# Reading a binder interface on a Cellulosilyticum cofactor biosynthesis protein

The surface covered by this binder runs across a stretch of loop, the helix that follows it and part of a neighbouring strand. It belongs to a dinitrogenase iron-molybdenum cofactor biosynthesis domain-containing protein from Cellulosilyticum.

Target sequence: MKVAITTDGRSVSKQFASTKGLEIFDVQKGKATSRMLVDASAGGGYEGLVYILQNEEVEVVLCGEIKANERKELEDYGLQVFPGARGSTTSILNAYLRSLRQSNVNSHNK

The starting design is a helical minibinder of 79 residues: NNNYYKKEELKYLEEMMDEILEAFESGKYSKEEIREMMDEAIDELEEVLEEYEGYEELENLEDKIALAFFLIEQKLEQQ

In silico complex, binder last:
């Protein structure tokens, strides 16, 4: 599974479409197995980001603020989008991965 | 002594997180108010992280706060 986080270096970018970079993680069995940083500063804004996300076969996007029409378009492409992320990209990746494990744990209370 | 001040900063940040969780659960605040509170807490956390870079307990708290706020944001998205 590939997870992308919009980044300004250390932290999640506040605005999706104006992000200067994407951190792309390969996640296997709930763990990040590789990390790649893609420079988005030279790409054509939103459309350039979509190209990168599709080319890298990203499945999940963690980002800051995103316009409703942009989010819908990404979701129409089959991406799962989690907006409103804040703080460091490392901590938000860990939060996402832990949220998946918490969902699984909650199911055993049946 | 540095451990004493670090522990006071951890307690302060954890209290901020707990207060935001309580505010969210109370239902008395708008989405925008909750998001603003979370943004202020992240700003404070980042200031403390710059001062105490490499302190493992603070990094663990950073992860705890990120999880709490991630879960709040998911629930706000469902409202």
């Amino acid at each position: 599974m590939k997870v992308a986080i919009t980044t300004d270096g250390r932290s999640v970018s506040k605005q999706f479409a104006s992000t200067k970079g994407l951190e792309i993680f390969d996640v296997q069995k709930g763990k990040a197995t590789s990390r790649m940083l893609v420079d988005a500063s030279a790409g054509g804004g939103y459309e350039g980001l979509v190209y990168i996300l599709q080319n890298e076969e990203v499945e999940v996007v963690l980002c800051g603020e995103i316009k409703a029409n942009e989010r819908k378009e990404l979701e129409d492409y089959g991406l799962q989008v989690f907006p409103g992320a804040r703080g460091s990209t490392t901590s938000i990746l860990n939060a996402y991965l832990r949220s998946l494990r918490q969902s699984n744990v909650n199911s055993h209370n049946k | 002594n540095n451990n004493y001040y670090k522990k006071e900063e951890l307690k302060y940040l954890e209290e901020m997180m707990d207060e935001i969780l309580e505010a969210f659960e109370s239902g008395k605040y708008s989405k925008e108010e909750i998001r603003e509170m979370m943004d202020e807490a992240i700003d404070e956390l980042e200031e403390v992280l710059e001062e105490y870079e490499g302190y493992e307990e603070l990094e663990n708290l950073e992860d705890k706060i990120a999880l709490a706020f991630f879960l709040i944001e998911q629930k706000l998205e469902q409202q």

On the target, the loop holds P83 through S88, the helix presents S91, N94, A95, Y96, R98 and S99, and the strand contributes F82. R10, S11 and R71 lie nearby. The binder meets this surface with its second and third helices.

All structures and binding effects here come from computer modelling, not from experiment. Each variant is built on and compared with the reference, the best design up to that point. Substitutions always refer to the binder.

## 1. What does E62Q/F70T do to binding?

Predicted affinity decreases sharply. In the reference, both residues sit on helix 3: E62 hydrogen-bonds to target S88 and rests against S91, while F70 lies among target F82, A95, Y96 and S99. The variant cannot be placed reliably on the target. Threonine is probably too small to replace a ring in that largely hydrophobic patch, though E62Q may contribute too.

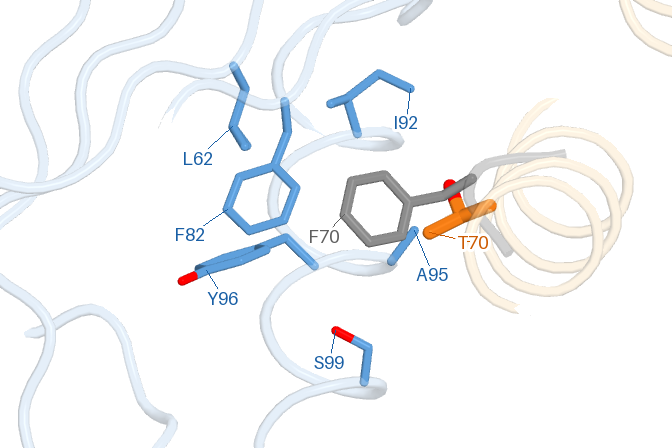
F70T near target F82, A95, Y96 and S99, with the old side chain in gray, the new one in orange and target residues in blue. In every panel, a dashed line is a polar contact in that particular model; the discussion ignores those that don't recur across predictions.

## 2. How does E32K/E44T fare?

The pair is predicted to be neutral. Neither helix 2 position makes lasting contact with the target before or after, which may explain why even a charge reversal is tolerated.

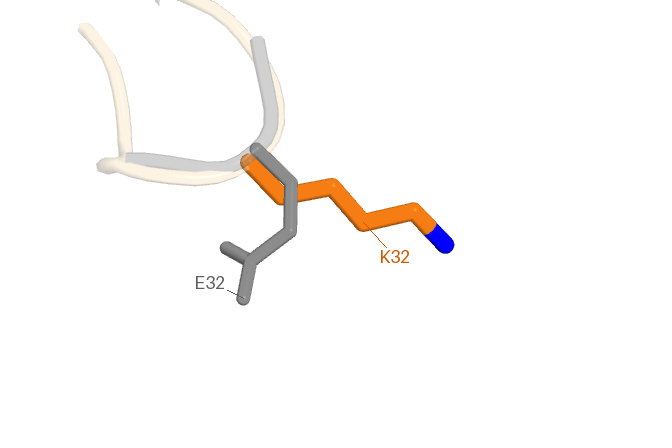
E32K, with no target residue close enough to draw.

## 3. What follows from E46S/E73A?

These substitutions are predicted to diminish binding greatly. Serine at 46, on helix 2, loses the hydrogen bond to target S11. Alanine at 73, on helix 3, still touches target G84 but cannot keep the salt bridge to R86. Binder Q74 and E77 gain contacts with target P83, apparently too little to make up for the two long, acidic side chains.

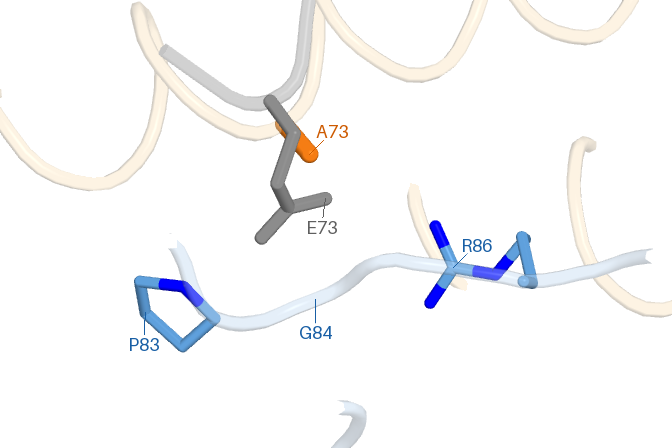
E73A beside target P83, G84 and R86.

## 4. Does F69W/F70L help or hurt?

It is predicted to be strongly deleterious, and no dependable binding arrangement emerges. Binder F69 only grazes target R86 in the reference, whereas F70 occupies the patch around F82 and Y96. Leucine may lack the broad, flat face needed there, or the bulkier tryptophan may disturb the fit.

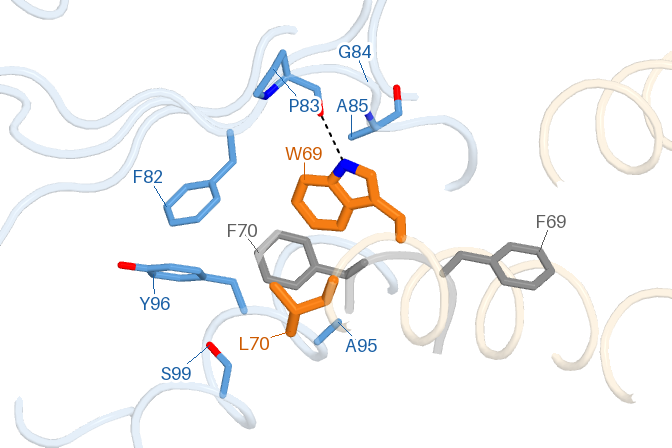
F69W and F70L with target F82, G84, A95 and Y96 among the surrounding residues.

## 5. What is the effect of E62S/L67M?

Predicted affinity decreases a great deal. Serine at 62 hydrogen-bonds to target S91 in place of S88. On the same helix, L67 lies across target A95, R98 and S99, but methionine keeps only A95. Binder F70 also slips off A95 and Y96 and meets A85. Despite small gains elsewhere, helix 3 seems less well seated.

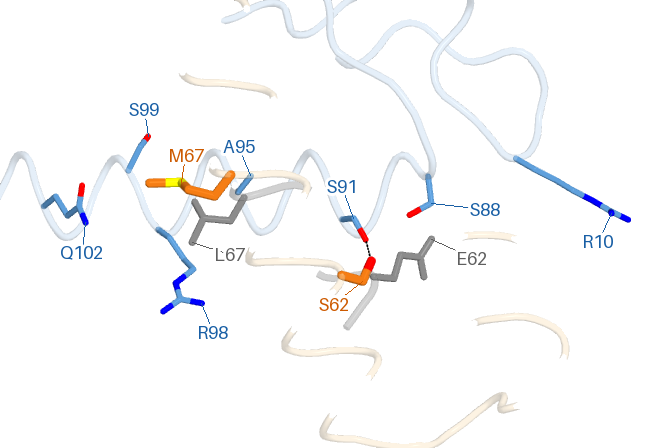
E62S and L67M near target S88, S91, A95, R98 and S99.

## 6. Where does I42H/L49E lead?

A large drop in affinity is predicted. I42, on helix 2, fits against target R86 and G87, while histidine retains only R86. Position 49 makes no steady contact either way. Binder F69 moves against R86, but E46 loses target S11 and E62 loses S88 and S91. A polar ring may fit the loop less snugly than isoleucine, although the new charge could also matter.

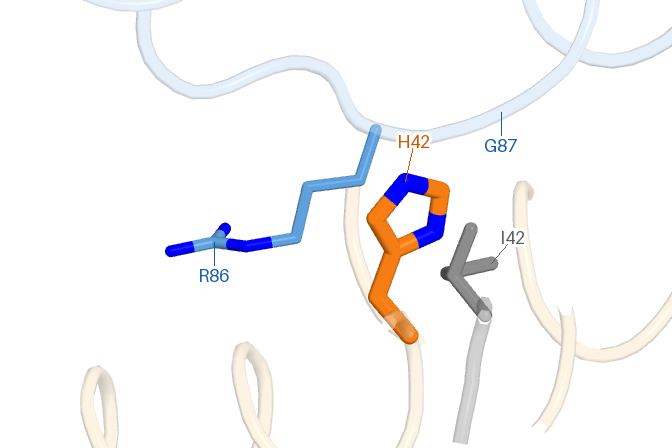
I42H beside target R86 and G87.

## 7. What happens with E46H/E62L?

The combination is predicted to diminish binding severely. The binder's glutamates hydrogen-bond to target S11 and S88, respectively, whereas histidine merely brushes S11 and leucine brushes S91. Both bonds and both negative charges disappear together, so their shares of the loss cannot be separated.

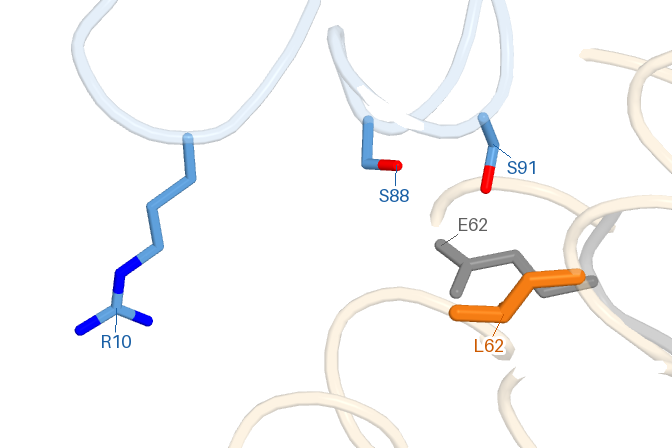
E62L near target R10, S88 and S91.

## 8. How does L49Q/A66F compare?

It is predicted to be highly deleterious. A66, on helix 3, sits against target S91, and phenylalanine extends to G87 and I92 as well. Yet binder I42 loses G87, E46 loses S11 and E62 loses S88, while position 49 stays out of contact. The ring may act as a wedge, adding local contact at its neighbours' expense.

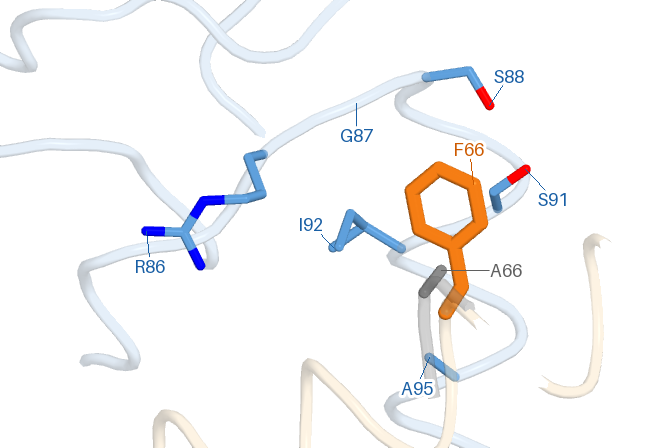
A66F among target G87, S88, S91 and I92.

## 9. What comes of I42K/F70Q?

Predicted affinity decreases steeply, and the binder's placement becomes uncertain. Lysine brings a positive charge to a position that lay against target R86. Glutamine puts a polar amide where a ring met target F82 and Y96. Either mismatch could be responsible.

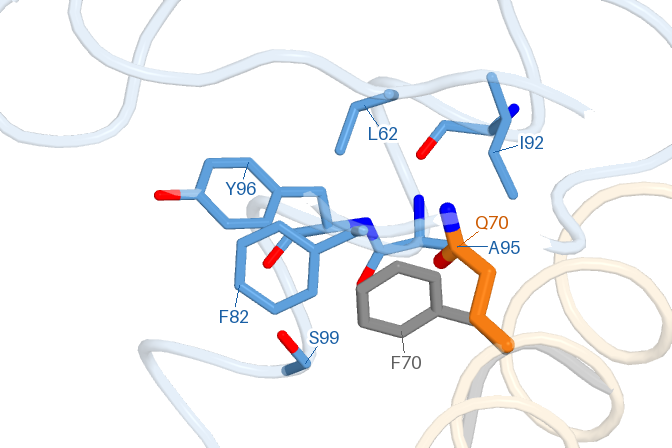
F70Q superimposed on the reference pose, near target F82, A95, Y96 and S99.

## 10. What does L67Y/Q74R change?

This pair is predicted to boost binding, and the variant becomes the reference. Tyrosine keeps leucine's contacts with target A95, R98 and S99, plausibly covering them with a broader face. Further along helix 3, arginine preserves Q74's contact with target F82 and adds a hydrogen bond to the P83 backbone. Binder E77 also settles against P83. Either substitution, or both, could supply the gain.

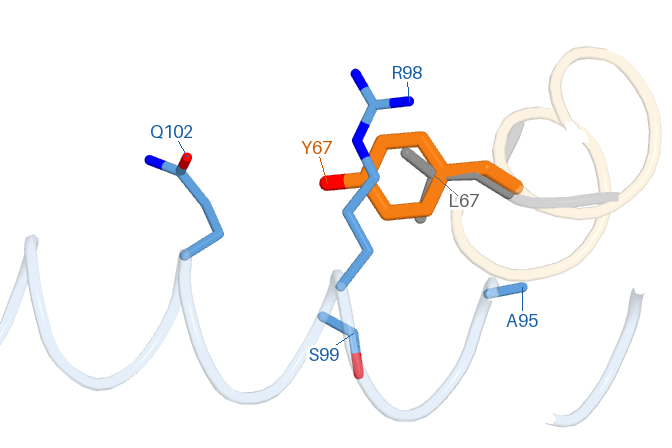
L67Y near target A95, R98, S99 and Q102.

## 11. How does the design respond to R35L/E46S?

Predicted affinity decreases. Position 35, on helix 2, only skims target R86 with either side chain. Serine at 46 again gives up the hydrogen bond to target S11, the likelier cause, even though binder E62 gains one to S91.

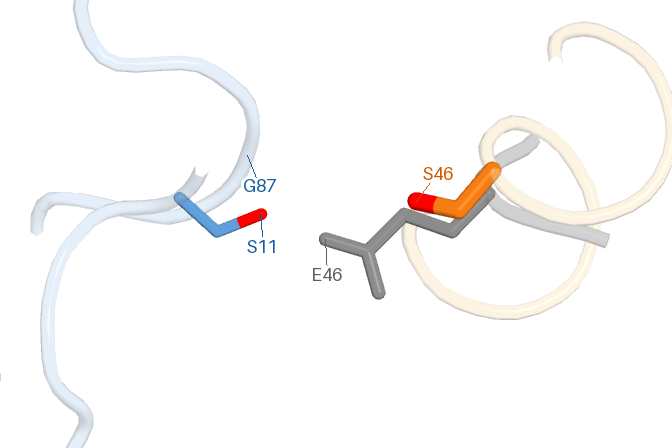
E46S with target S11 and G87.

## 12. Is E46T/Y67K a gain or a loss?

A major loss of binding is predicted, and the binder shifts on the target. Threonine meets target R86 and G87 instead of S11, while lysine leaves the A95, R98 and S99 surface altogether. Binder D63 loses its bond to N94, and F70 parts from F82. Repulsion between lysine and target R98 may contribute.

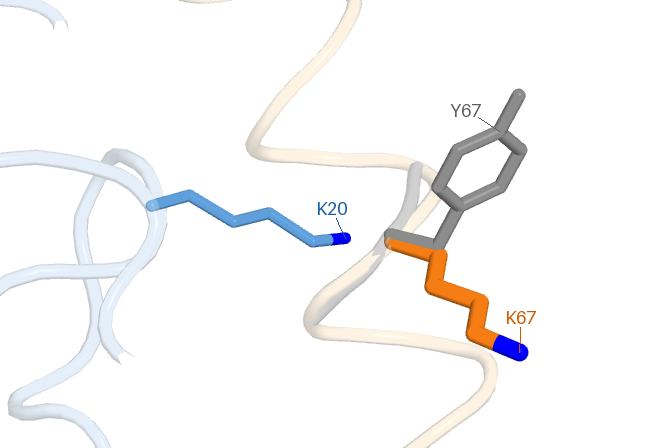
Y67K near target K20, with the old binder superimposed on the variant's pose.

## 13. What is the outcome of L49V/E53P?

Predicted affinity increases, so both substitutions join L67Y/Q74R in the reference. The contacts do not explain the gain. Position 49 just grazes target R10 before and after, loop position 53 stays clear, and binder E62 even loses its contacts with target S88 and S91. Proline might stiffen the binder's loop, but that is conjecture.

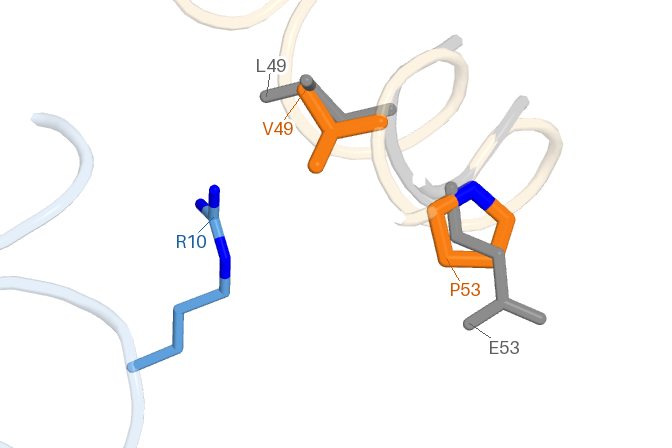
L49V and E53P with target R10.

## 14. What does V49T/E77Q bring?

It is predicted to be very deleterious. Threonine loses the faint contact with target R10. Glutamine, late in helix 3, trades the salt bridge to target R71 and the contact with P83 for a hydrogen bond to the V81 backbone.

The binder shifts, and its M38, D39 and I42 all leave target R86. Binder E46 pairs with target K14, but like charges also approach: binder R35 with target R71, and binder D43 with target E65. The E77 salt bridge may help hold the original alignment.

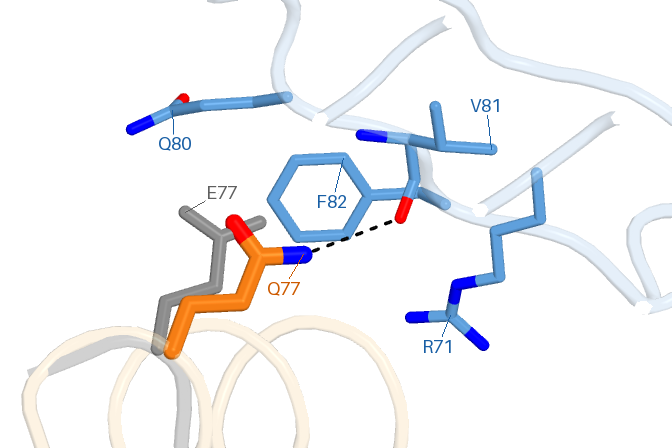
E77Q near target R71, V81 and F82, with the old binder superimposed on the variant's pose.

## 15. How does D63E/Y67N turn out?

The substitutions are predicted to diminish binding substantially. D63, on helix 3, hydrogen-bonds to target S91 and N94, but the longer glutamate keeps only N94. Asparagine at 67 scarcely reaches target A95 and R98, and binder F70 loses S99. Keeping the charge at 63 evidently does not guarantee the same geometry, and a small amide covers less than tyrosine.

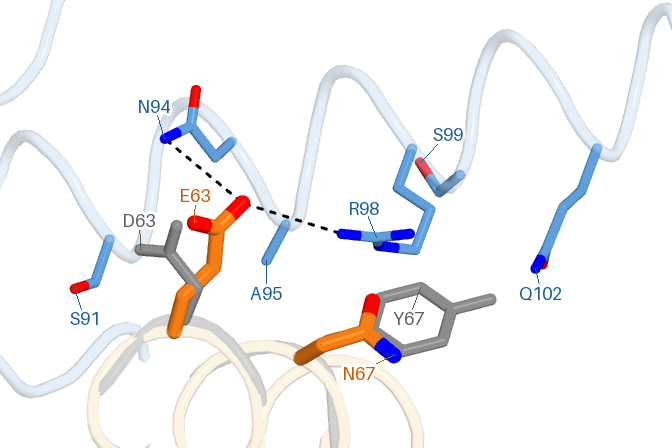
D63E and Y67N along target S91, N94, A95, R98 and S99.

## 16. What about Y5D/L21I?

Predicted affinity is essentially unchanged. Both positions belong to helix 1 and remain out of steady contact with the target. The reference is retained.

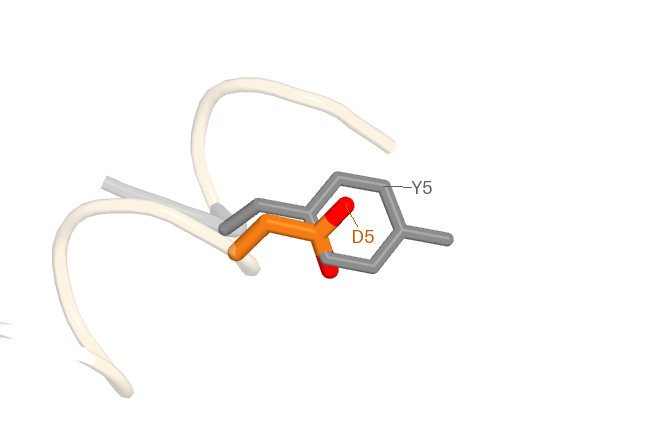
Y5D, with no target residue near enough to show.

## 17. Which way does Y67D/E73N move binding?

Predicted affinity decreases dramatically. Aspartate forms a salt bridge with target R98 but gives up tyrosine's spread across A95 and S99. Asparagine bonds to the target's G84 backbone and loses the R86 salt bridge. Binder M38, D63 and R74 also lose contacts with target R86, N94 and F82, respectively. The new polar links seem a poor exchange for all this.

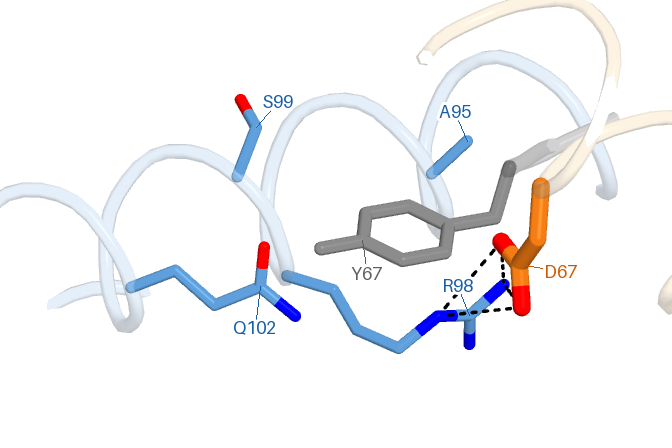
Y67D near target A95, R98, S99 and Q102.

## 18. What results from E46A/Y67A?

This variant is predicted to be deleterious. Alanine at 46 cannot bond to target S11, and alanine at 67 touches target A95 and R98 but no longer S99. The decline is milder than in the variants with lysine, asparagine or aspartate at 67. That suggests a preference for nonpolar surface there, although the accompanying substitutions differ.

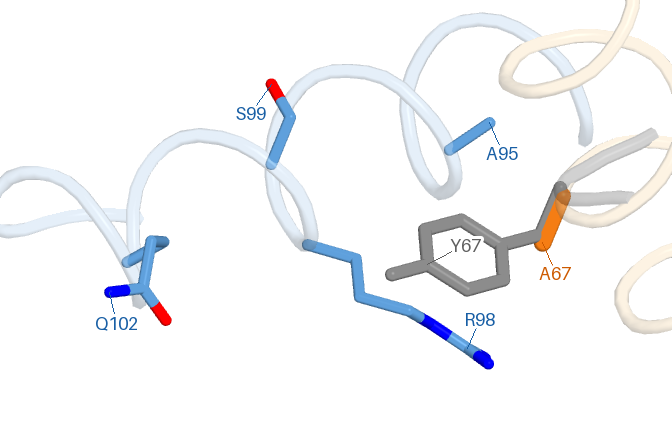
Y67A with target A95, R98, S99 and Q102.

## 19. How does D39E/F70T affect binding?

It is predicted to diminish binding drastically, and the binder adopts a different pose. D39, on helix 2, forms a salt bridge with target R86 in the reference, while F70 fills the patch by F82 and Y96. Neither replacement keeps steady contact. Every variant lacking F70 fares badly, though each carries a second substitution.

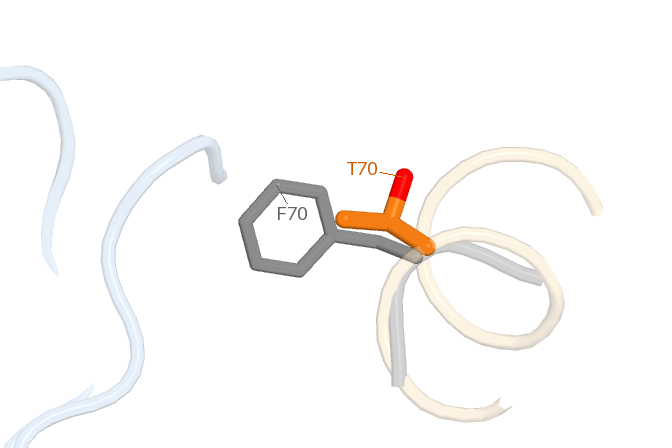
F70T with the old binder superimposed on the variant's pose and no target residue close enough to draw.

## What the predictions favor

The best design is variant 13, which carries L49V/E53P/L67Y/Q74R. It has higher predicted affinity than the starting design and a confidently modelled interface.

Final sequence: NNNYYKKEELKYLEEMMDEILEAFESGKYSKEEIREMMDEAIDELEEVVEEYPGYEELENLEDKIAYAFFLIERKLEQQ

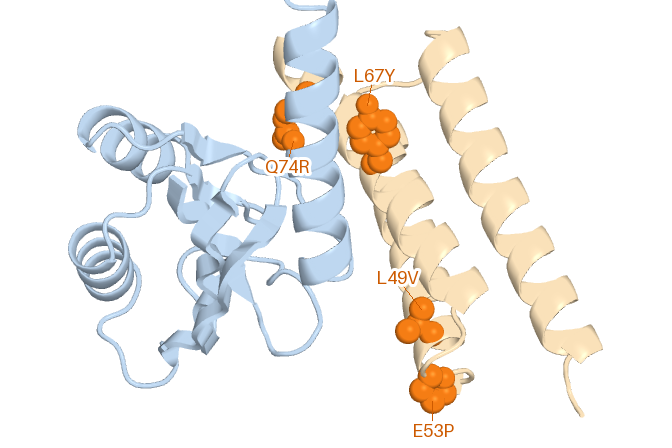
The final complex, with the target in pale blue, the binder in pale orange and side chains that differ from the start as orange spheres.

Because substitutions come in pairs, preferences at single positions are inferences. On helix 3, the predictions favor phenylalanine at 70 against target F82, A95, Y96 and S99, and a broad side chain such as tyrosine at 67 over A95, R98 and S99. Binder A66 stays small beside target S91, D63 bonds to S91 and N94, and R74 reaches F82 and the P83 backbone.

Acidic residues surround this core. Binder D39 and E73 pair with target R86, which the nonpolar M38 and I42 also flank. Binder E77 pairs with target R71, E46 bonds to S11, and E62, in the final design, pairs with R10.

The predictions argue against removing these acids or lengthening the aspartates, replacing the ring at 70, crowding position 66, or putting charged or small polar side chains at 42 or 67. Above all, they disfavor a new local contact that costs the binder its fit along the target's loop and helix.